# Binding BH2997 protein: a minibinder reviewed mutation by mutation

A phenylalanine, set among methionines and close to both acidic and basic side chains, marks the site considered here on BH2997 protein from Halalkalibacterium halodurans. The design facing it is a helical minibinder of 92 residues. All structures and binding outcomes below come from computation, and none has been measured.

Target sequence: MDVSFVRDYINLVDHLSDALLLVDKTYEFIGMSAEEWGRLSSQEKRGYLQTMADDVIYALGAMQKVRVGESIISYEHQAQAIIVNSANDVAHVIRLK

Starting binder: SEEEKQELKNQILSEVTKLIQIARKLLNQGVPPEKAEEIVLKEFEEFIKKKKEEHEFDEEILELVELMRERLKKQVAEEIIAYLAKKAAEEQ

A model of the two together, with the target as the first chain:
């Protein structure tokens, strides 16, 4: 396994996690209430979001789009990018290269 | 409909993510690793059984279920390894 590929994947997960942090109701994806989510520390939230991001990236190979909370996450093949479209009006573009 | 099929796919993925978190919780509560793994894999199969009663599973959905089953197994194994490493460090 190429060390640069591993760093690129870790960066991809981190970028998607950061985008998901800005998305409302992501905790519904894992069946957590708003109250439970609100009690989590920032580090705990990041851990959950990283797991969500990792699973979403894995699934985008088999699913055209994934809904997490109030966002739709998809892979745009021509741009070679993950697109996070959220109700907060900011589309995040995460390039795989 | 394609909307119902997309939502079913989303629910299958979401369930896997939930079960990975549950495995972590069970390990932290002292449930033995092999038992924690057994519990979440069984819960996944019960979830799929229930969804089969509610929806028609075509070949695409069956392939996703297999992919997600393997993902769950892999991620739970990684959670067990991380947990055991953490316990070993705490005992030093």

That phenylalanine is the target's F29. The site also includes I30, a helical stretch carrying Y48, T51, M52, D54, D55, Y58, A59 and A62, the loop residues M63 and K65, and a strand bearing V66 and R67. The binder meets this surface with helices 1 and 3.

Each variant carries one mutation and is compared with the baseline, the best design up to that point. The starting binder is the first baseline.

## 1. N to K at position 10

The binder's N10, in helix 1, rests against target R67 and hydrogen-bonds to its backbone. Against the target, lysine here makes for a far worse predicted binder. No reliable bound arrangement emerges. Lysine probably cannot reproduce the short amide's hydrogen bond, and it brings positive charge close to an arginine.

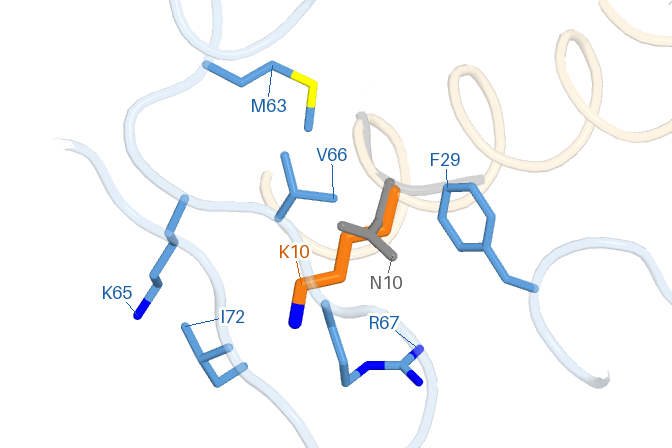
N to K at position 10, overlaid on the baseline pose, with the old side chain gray, the new one orange and target residues, including M63, V66 and R67, blue. Here and below, any dashes link polar atoms that lie close in one sampled model; a bond that most other predictions lack is treated as absent in the text.

## 2. N to L at position 10

Leucine replaces the same asparagine, the binder's link to the backbone of target R67. With this mutation, the binder is expected to bind far less avidly. Its placement on the target becomes uncertain. Leucine is close to asparagine in size, but its side chain cannot hydrogen-bond, which suggests that filling the space is not enough.

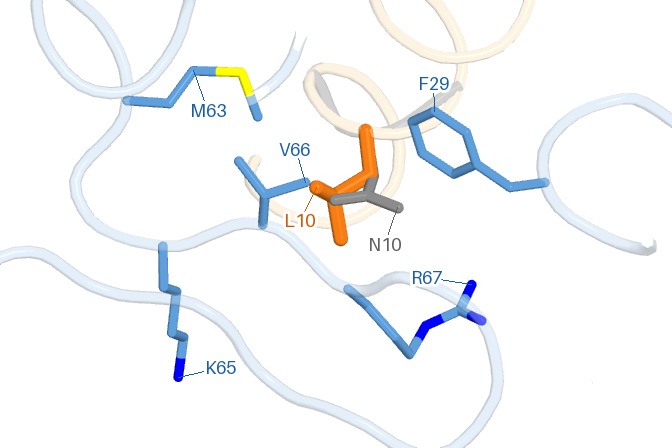
N to L at position 10, overlaid on the baseline pose beside target M63, V66 and R67.

## 3. L to E at position 13

The binder's L13, in helix 1, nestles among target F29, D55, V56, A59, M63 and V66. Glutamate at this position greatly weakens predicted binding. The modelling yields no dependable complex. The likely cost is burying a negative charge in a mostly hydrophobic hollow, next to the acidic D55.

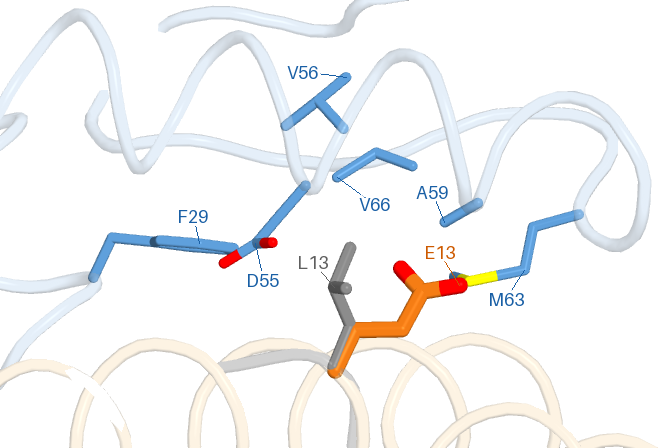
L to E at position 13, overlaid on the baseline pose among target F29, D55, A59 and V66.

## 4. M to Q at position 68

The binder's M68, in helix 3, lies against target Y58. With glutamine in place, the binder is predicted to underperform the baseline by a wide margin. There is no trustworthy pose to inspect. Glutamine has a similar reach, so its polar amide is presumably a poorer partner for the aromatic ring than methionine's thioether.

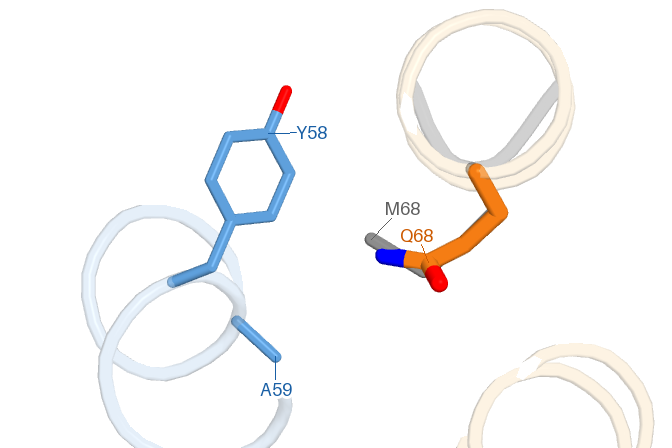
M to Q at position 68, overlaid on the baseline pose near target Y58 and A59.

## 5. E to Q at position 78

The binder's E78, in helix 3, makes no lasting contact with the target. Substituting glutamine is roughly neutral for predicted affinity. Q78 also stays clear of the target, which probably explains why removing the charge matters so little. The baseline keeps E78.

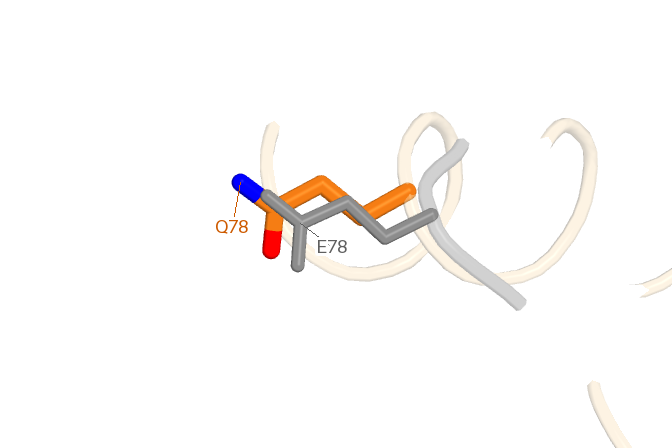
E to Q at position 78, with no target residue near enough to be drawn.

## 6. K to Y at position 18

The binder's K18, in helix 1, leans on target I30. Benchmarked against the baseline, the tyrosine variant ranks far lower for computed binding. It cannot be placed on the target with confidence. A broad, rigid ring may fit poorly where lysine's slender chain can bend around I30.

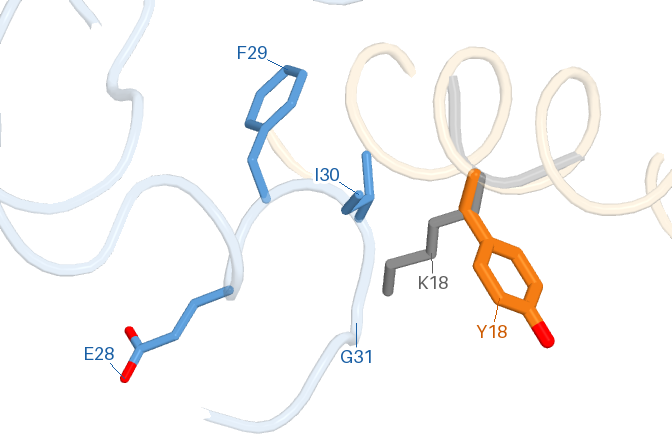
K to Y at position 18, overlaid on the baseline pose beside target E28, F29, I30 and G31.

## 7. Q to K at position 75

The binder's Q75, in helix 3, only grazes target D54. Lysine here makes for a better binder in the prediction. K75 forms a salt bridge with D54, and the gain plausibly comes from turning a marginal contact into a pairing of opposite charges. This variant becomes the baseline.

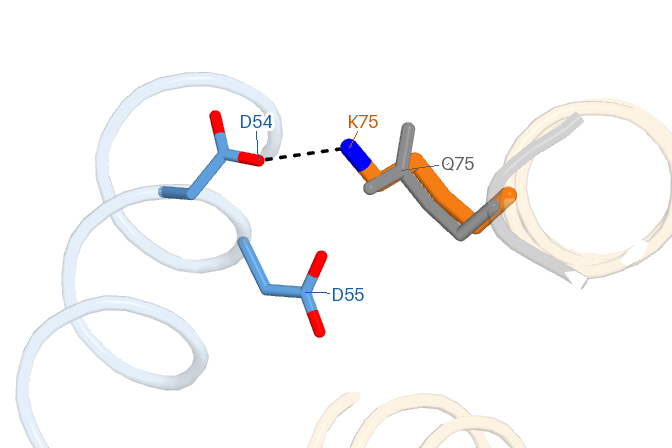
Q to K at position 75, with target D54 and D55.

## 8. K to G at position 18

Glycine removes the binder side chain that rests on target I30. With this mutation, the binder is expected to bind less avidly. G18 hardly reaches I30, although binder Q21 now touches that residue and binder T17 meets target T51. These additions apparently fail to offset the lost packing, and glycine may also loosen helix 1.

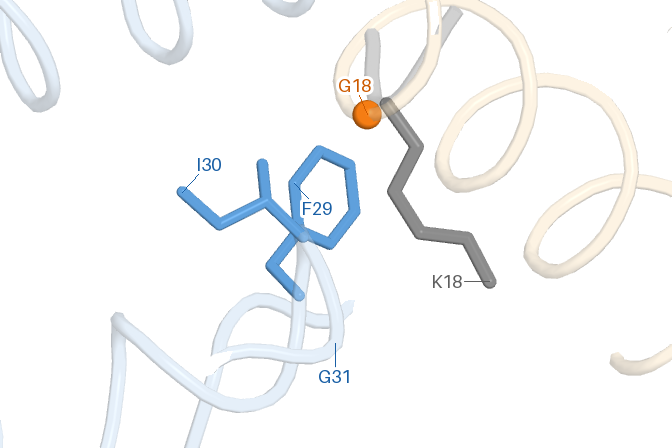
K to G at position 18, with target F29, I30 and G31.

## 9. N to T at position 10

Threonine takes the place of binder N10, which touches target R67 and bonds to its backbone. This exchange of polar residues sharply weakens modelled binding. T10 still lies against R67, but the hydrogen bond is gone. Its hydroxyl probably sits too close to the helix to stand in for the amide.

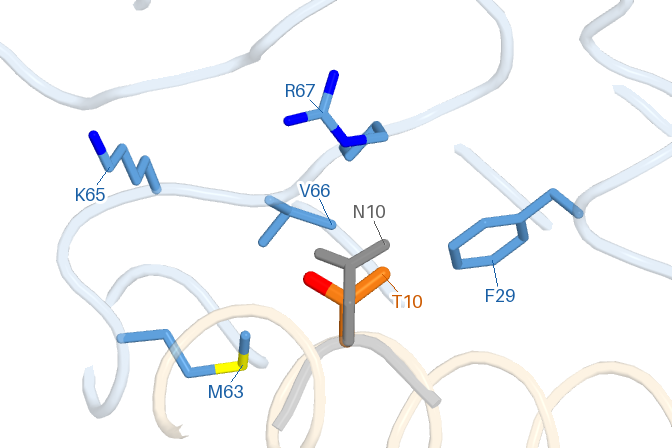
N to T at position 10, with target M63, K65, V66 and R67.

## 10. L to V at position 13

Binder L13 occupies the hollow around target F29, A59 and V66. With valine in place, the binder is predicted to fall well short of the baseline. V13 touches target F29, A59 and M63 but no longer reaches D55, V56 or V66. Binder N10, L67 and R71 gain contacts with target V66, Y58 and D54, respectively. Even so, the shorter side chain seems to leave the hollow underfilled, and valine is also less suited to a helix.

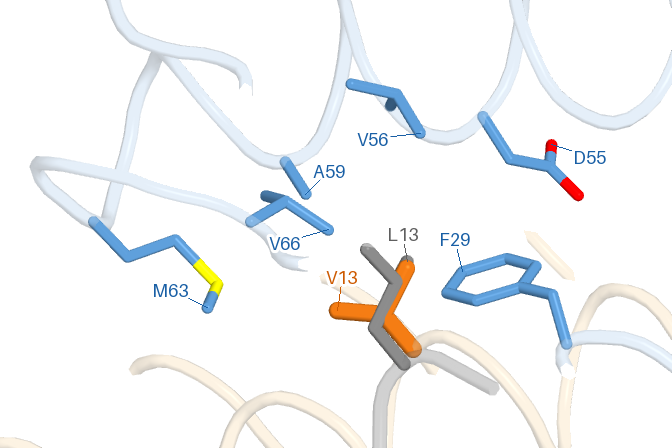
L to V at position 13, with target F29, D55, V56, A59, M63 and V66.

## 11. L to F at position 64

The binder's L64, in helix 3, sits against target M63. The phenylalanine substitution enhances predicted affinity. F64 covers both A62 and M63. Elsewhere, binder K9 gains a hydrogen bond to the backbone of target A62, while binder N10 and T17 meet target M63 and T51, respectively. The larger ring may seat the binder more snugly where the target's helix ends. F64 joins K75 in the baseline.

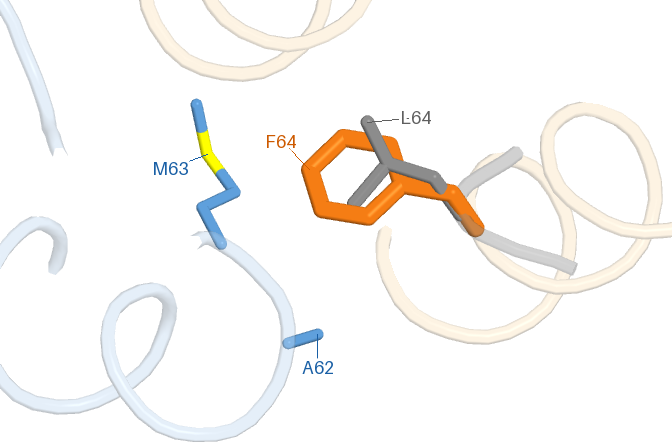
L to F at position 64, with target A62 and M63.

## 12. N to D at position 10

Binder N10 now touches target M63 as well as R67, and still bonds to the R67 backbone. Set against the baseline, the aspartate variant ranks far lower for predicted binding. D10 keeps a hydrogen bond to that backbone but loses the packing against both residues. A hydrogen bond alone therefore seems insufficient. A carboxylate is harder to strip of water than an amide, and it cannot act as a donor.

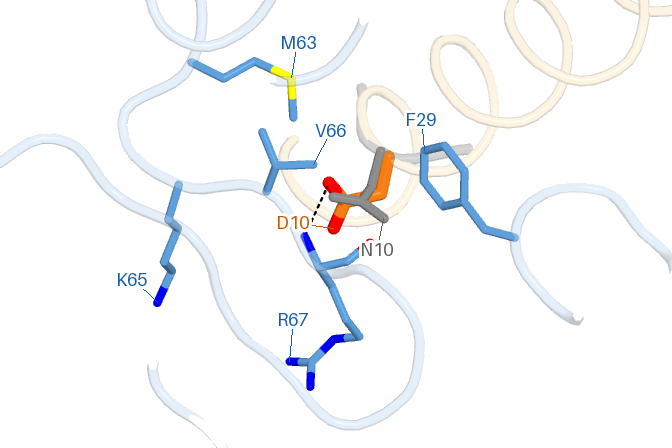
N to D at position 10, with target M63, K65, V66 and R67.

## 13. L to F at position 13

In the current baseline, binder L13 contacts target F29, D55, A59 and V66. Phenylalanine makes for a far worse modelled binder. F13 keeps those partners and adds M63, but its neighbours rearrange. Binder S14 loses its hydrogen bond and packing with target F29. Binder T17 leaves target I30 and gains contacts with D55 and the F29 backbone, while binder N10 bonds to the backbone of target K65. The ring is probably too bulky to let helix 1 sit as before.

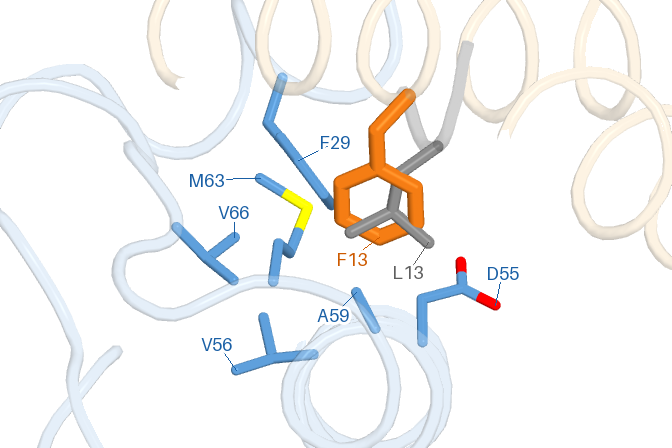
L to F at position 13, with target F29, D55, A59, M63 and V66.

## 14. S to D at position 14

The binder's S14, in helix 1, touches target F29 and hydrogen-bonds to its backbone. With aspartate, the binder is expected to bind much less avidly. D14 gives up F29 for a salt bridge with target R67. Binder L13 loses target D55 and V66, and the contacts of binder N10 and T17 shift too. The new charge pair apparently cannot repay the disturbed fit around F29.

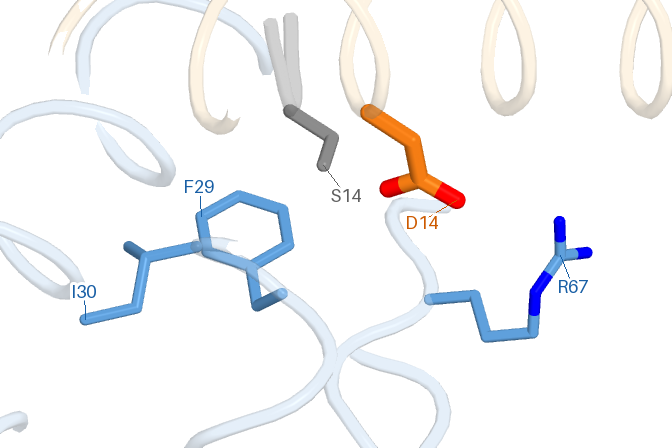
S to D at position 14, with target F29, I30 and R67.

## 15. Q to L at position 21

The binder's Q21, in helix 1, lies against target Y48 and T51 and hydrogen-bonds to T51. Leucine at this position strengthens predicted binding. L21 keeps both neighbours and adds target I30, although the hydrogen bond goes and binder I20 loses touch with T51. Nonpolar packing between I30 and Y48 seems to be worth more than the polar link. L21 is carried forward with F64 and K75.

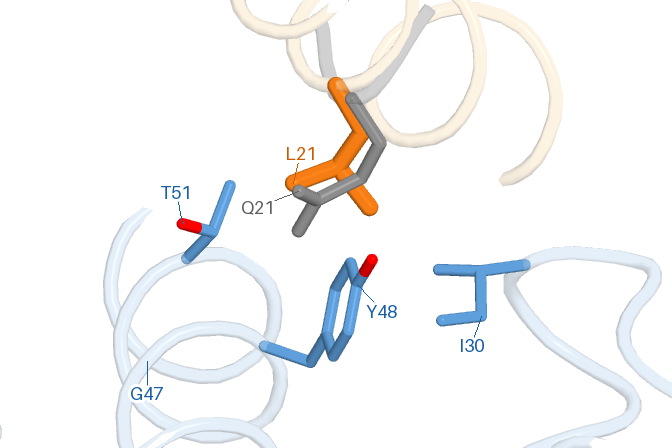
Q to L at position 21, with target I30, G47, Y48 and T51.

## 16. K to I at position 18

Binder K18 still rests on target I30. With isoleucine in place, the binder is predicted to underperform the baseline. I18 also touches I30, so the contacts do not explain the drop. Lysine's greater helix propensity, or its charge near target E28, might contribute.

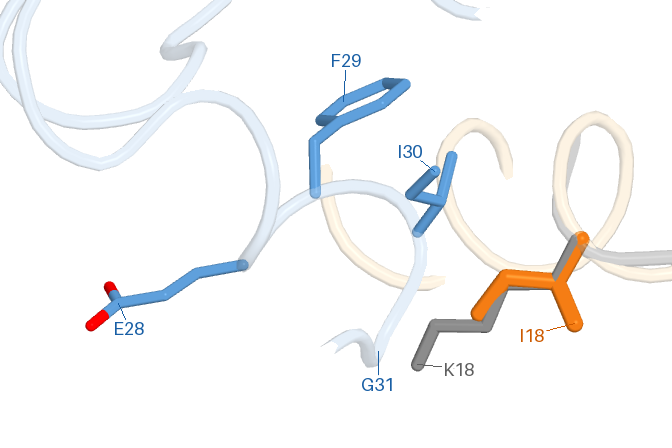
K to I at position 18, with target E28, F29, I30 and G31.

## 17. N to S at position 10

Serine replaces binder N10, which contacts target M63 and R67 and bonds to the latter's backbone. The substitution reduces computed affinity. S10 merely brushes M63 and no longer engages R67. It is probably too short to supply either the packing or the hydrogen bond of asparagine.

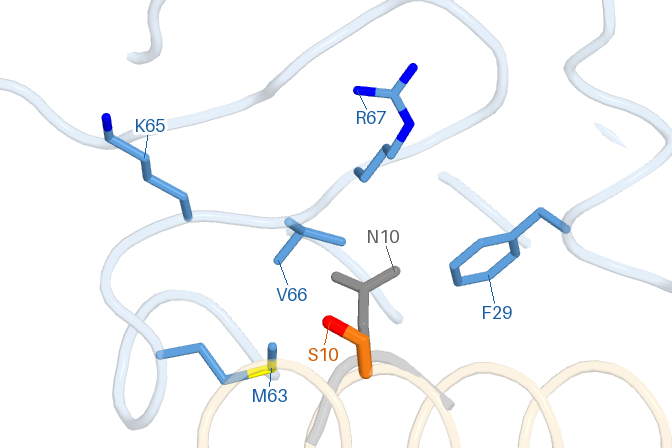
N to S at position 10, with target M63, K65, V66 and R67.

## 18. K to L at position 9

The binder's K9, in helix 1, lies along target M63 and hydrogen-bonds to the backbone of A62. Compared with the baseline, the leucine variant ranks about equally for predicted binding. L9 keeps the M63 contact without the bond. Binder Q6 also loses its bond to target K65, and binder T17 parts from target I30. These links may contribute little, or leucine's packing may offset their loss. K9 stays.

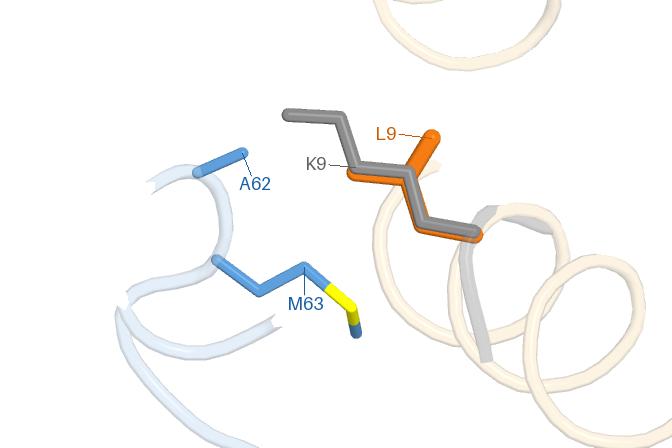
K to L at position 9, with target A62 and M63.

## 19. Q to Y at position 6

The binder's Q6, in helix 1, touches target K65 and hydrogen-bonds to its backbone. Tyrosine makes for an essentially unchanged binder in the prediction. Y6 lies against target M63 and K65 and bonds to the R67 backbone instead, while binder K9 loses its bond to target A62. The gains and losses plausibly cancel, and the baseline keeps Q6.

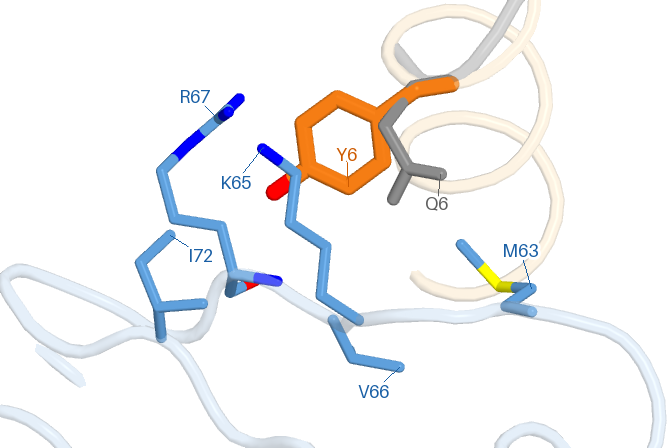
Q to Y at position 6, with target M63, K65, V66 and R67.

## The resulting design

The best design overall combines Q to L at position 21, L to F at position 64 and Q to K at position 75. It ranks far above the starting binder for predicted binding, and its interface is modelled with confidence.

Final binder: SEEEKQELKNQILSEVTKLILIARKLLNQGVPPEKAEEIVLKEFEEFIKKKKEEHEFDEEILEFVELMRERLKKKVAEEIIAYLAKKAAEEQ

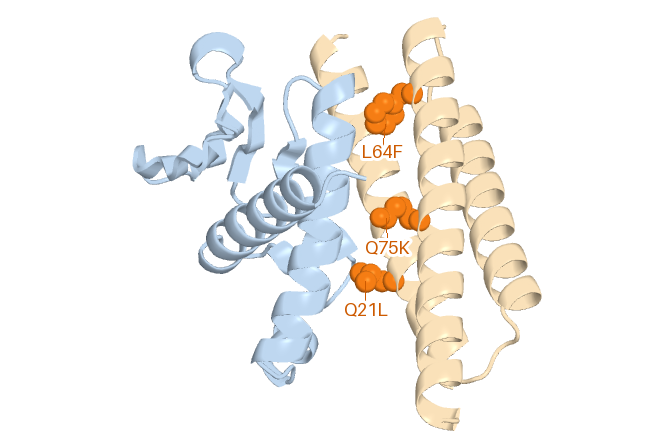
The whole final complex, with the target pale blue, the binder pale orange and the side chains that differ from the start as orange spheres.

## What this target wants from a binder

The predictions favor a closely fitted centre on binder helix 1. Position 10 does best with asparagine, whose neutral amide combines packing with a hydrogen bond to the backbone of target R67. Position 13 calls for leucine in the hollow by target F29, where smaller, larger and charged replacements all fare much worse. At position 14, a small serine bonded to the F29 backbone is preferred to aspartate. Binder T17 is also well embedded, though no variant tests it.

Around that centre, the predictions favor nonpolar side chains: leucine at position 21 against target I30, Y48 and T51, phenylalanine at 64 over target A62 and M63, and methionine at 68 on target Y58. The target's acidic D54 and D55 suit positive partners, supplied by binder K75 at D54 and by the untested R71 at both. Lysine is also the best residue tried at position 18. Binder positions 6, 9 and 78 each tolerate the one alternative examined.

The changes to avoid, on this computed evidence, are acidic residues at binder positions 10, 13 and 14, a polar amide at 68, and any change of size that unsettles helix 1 against target F29 and R67, even when it brings new contacts elsewhere.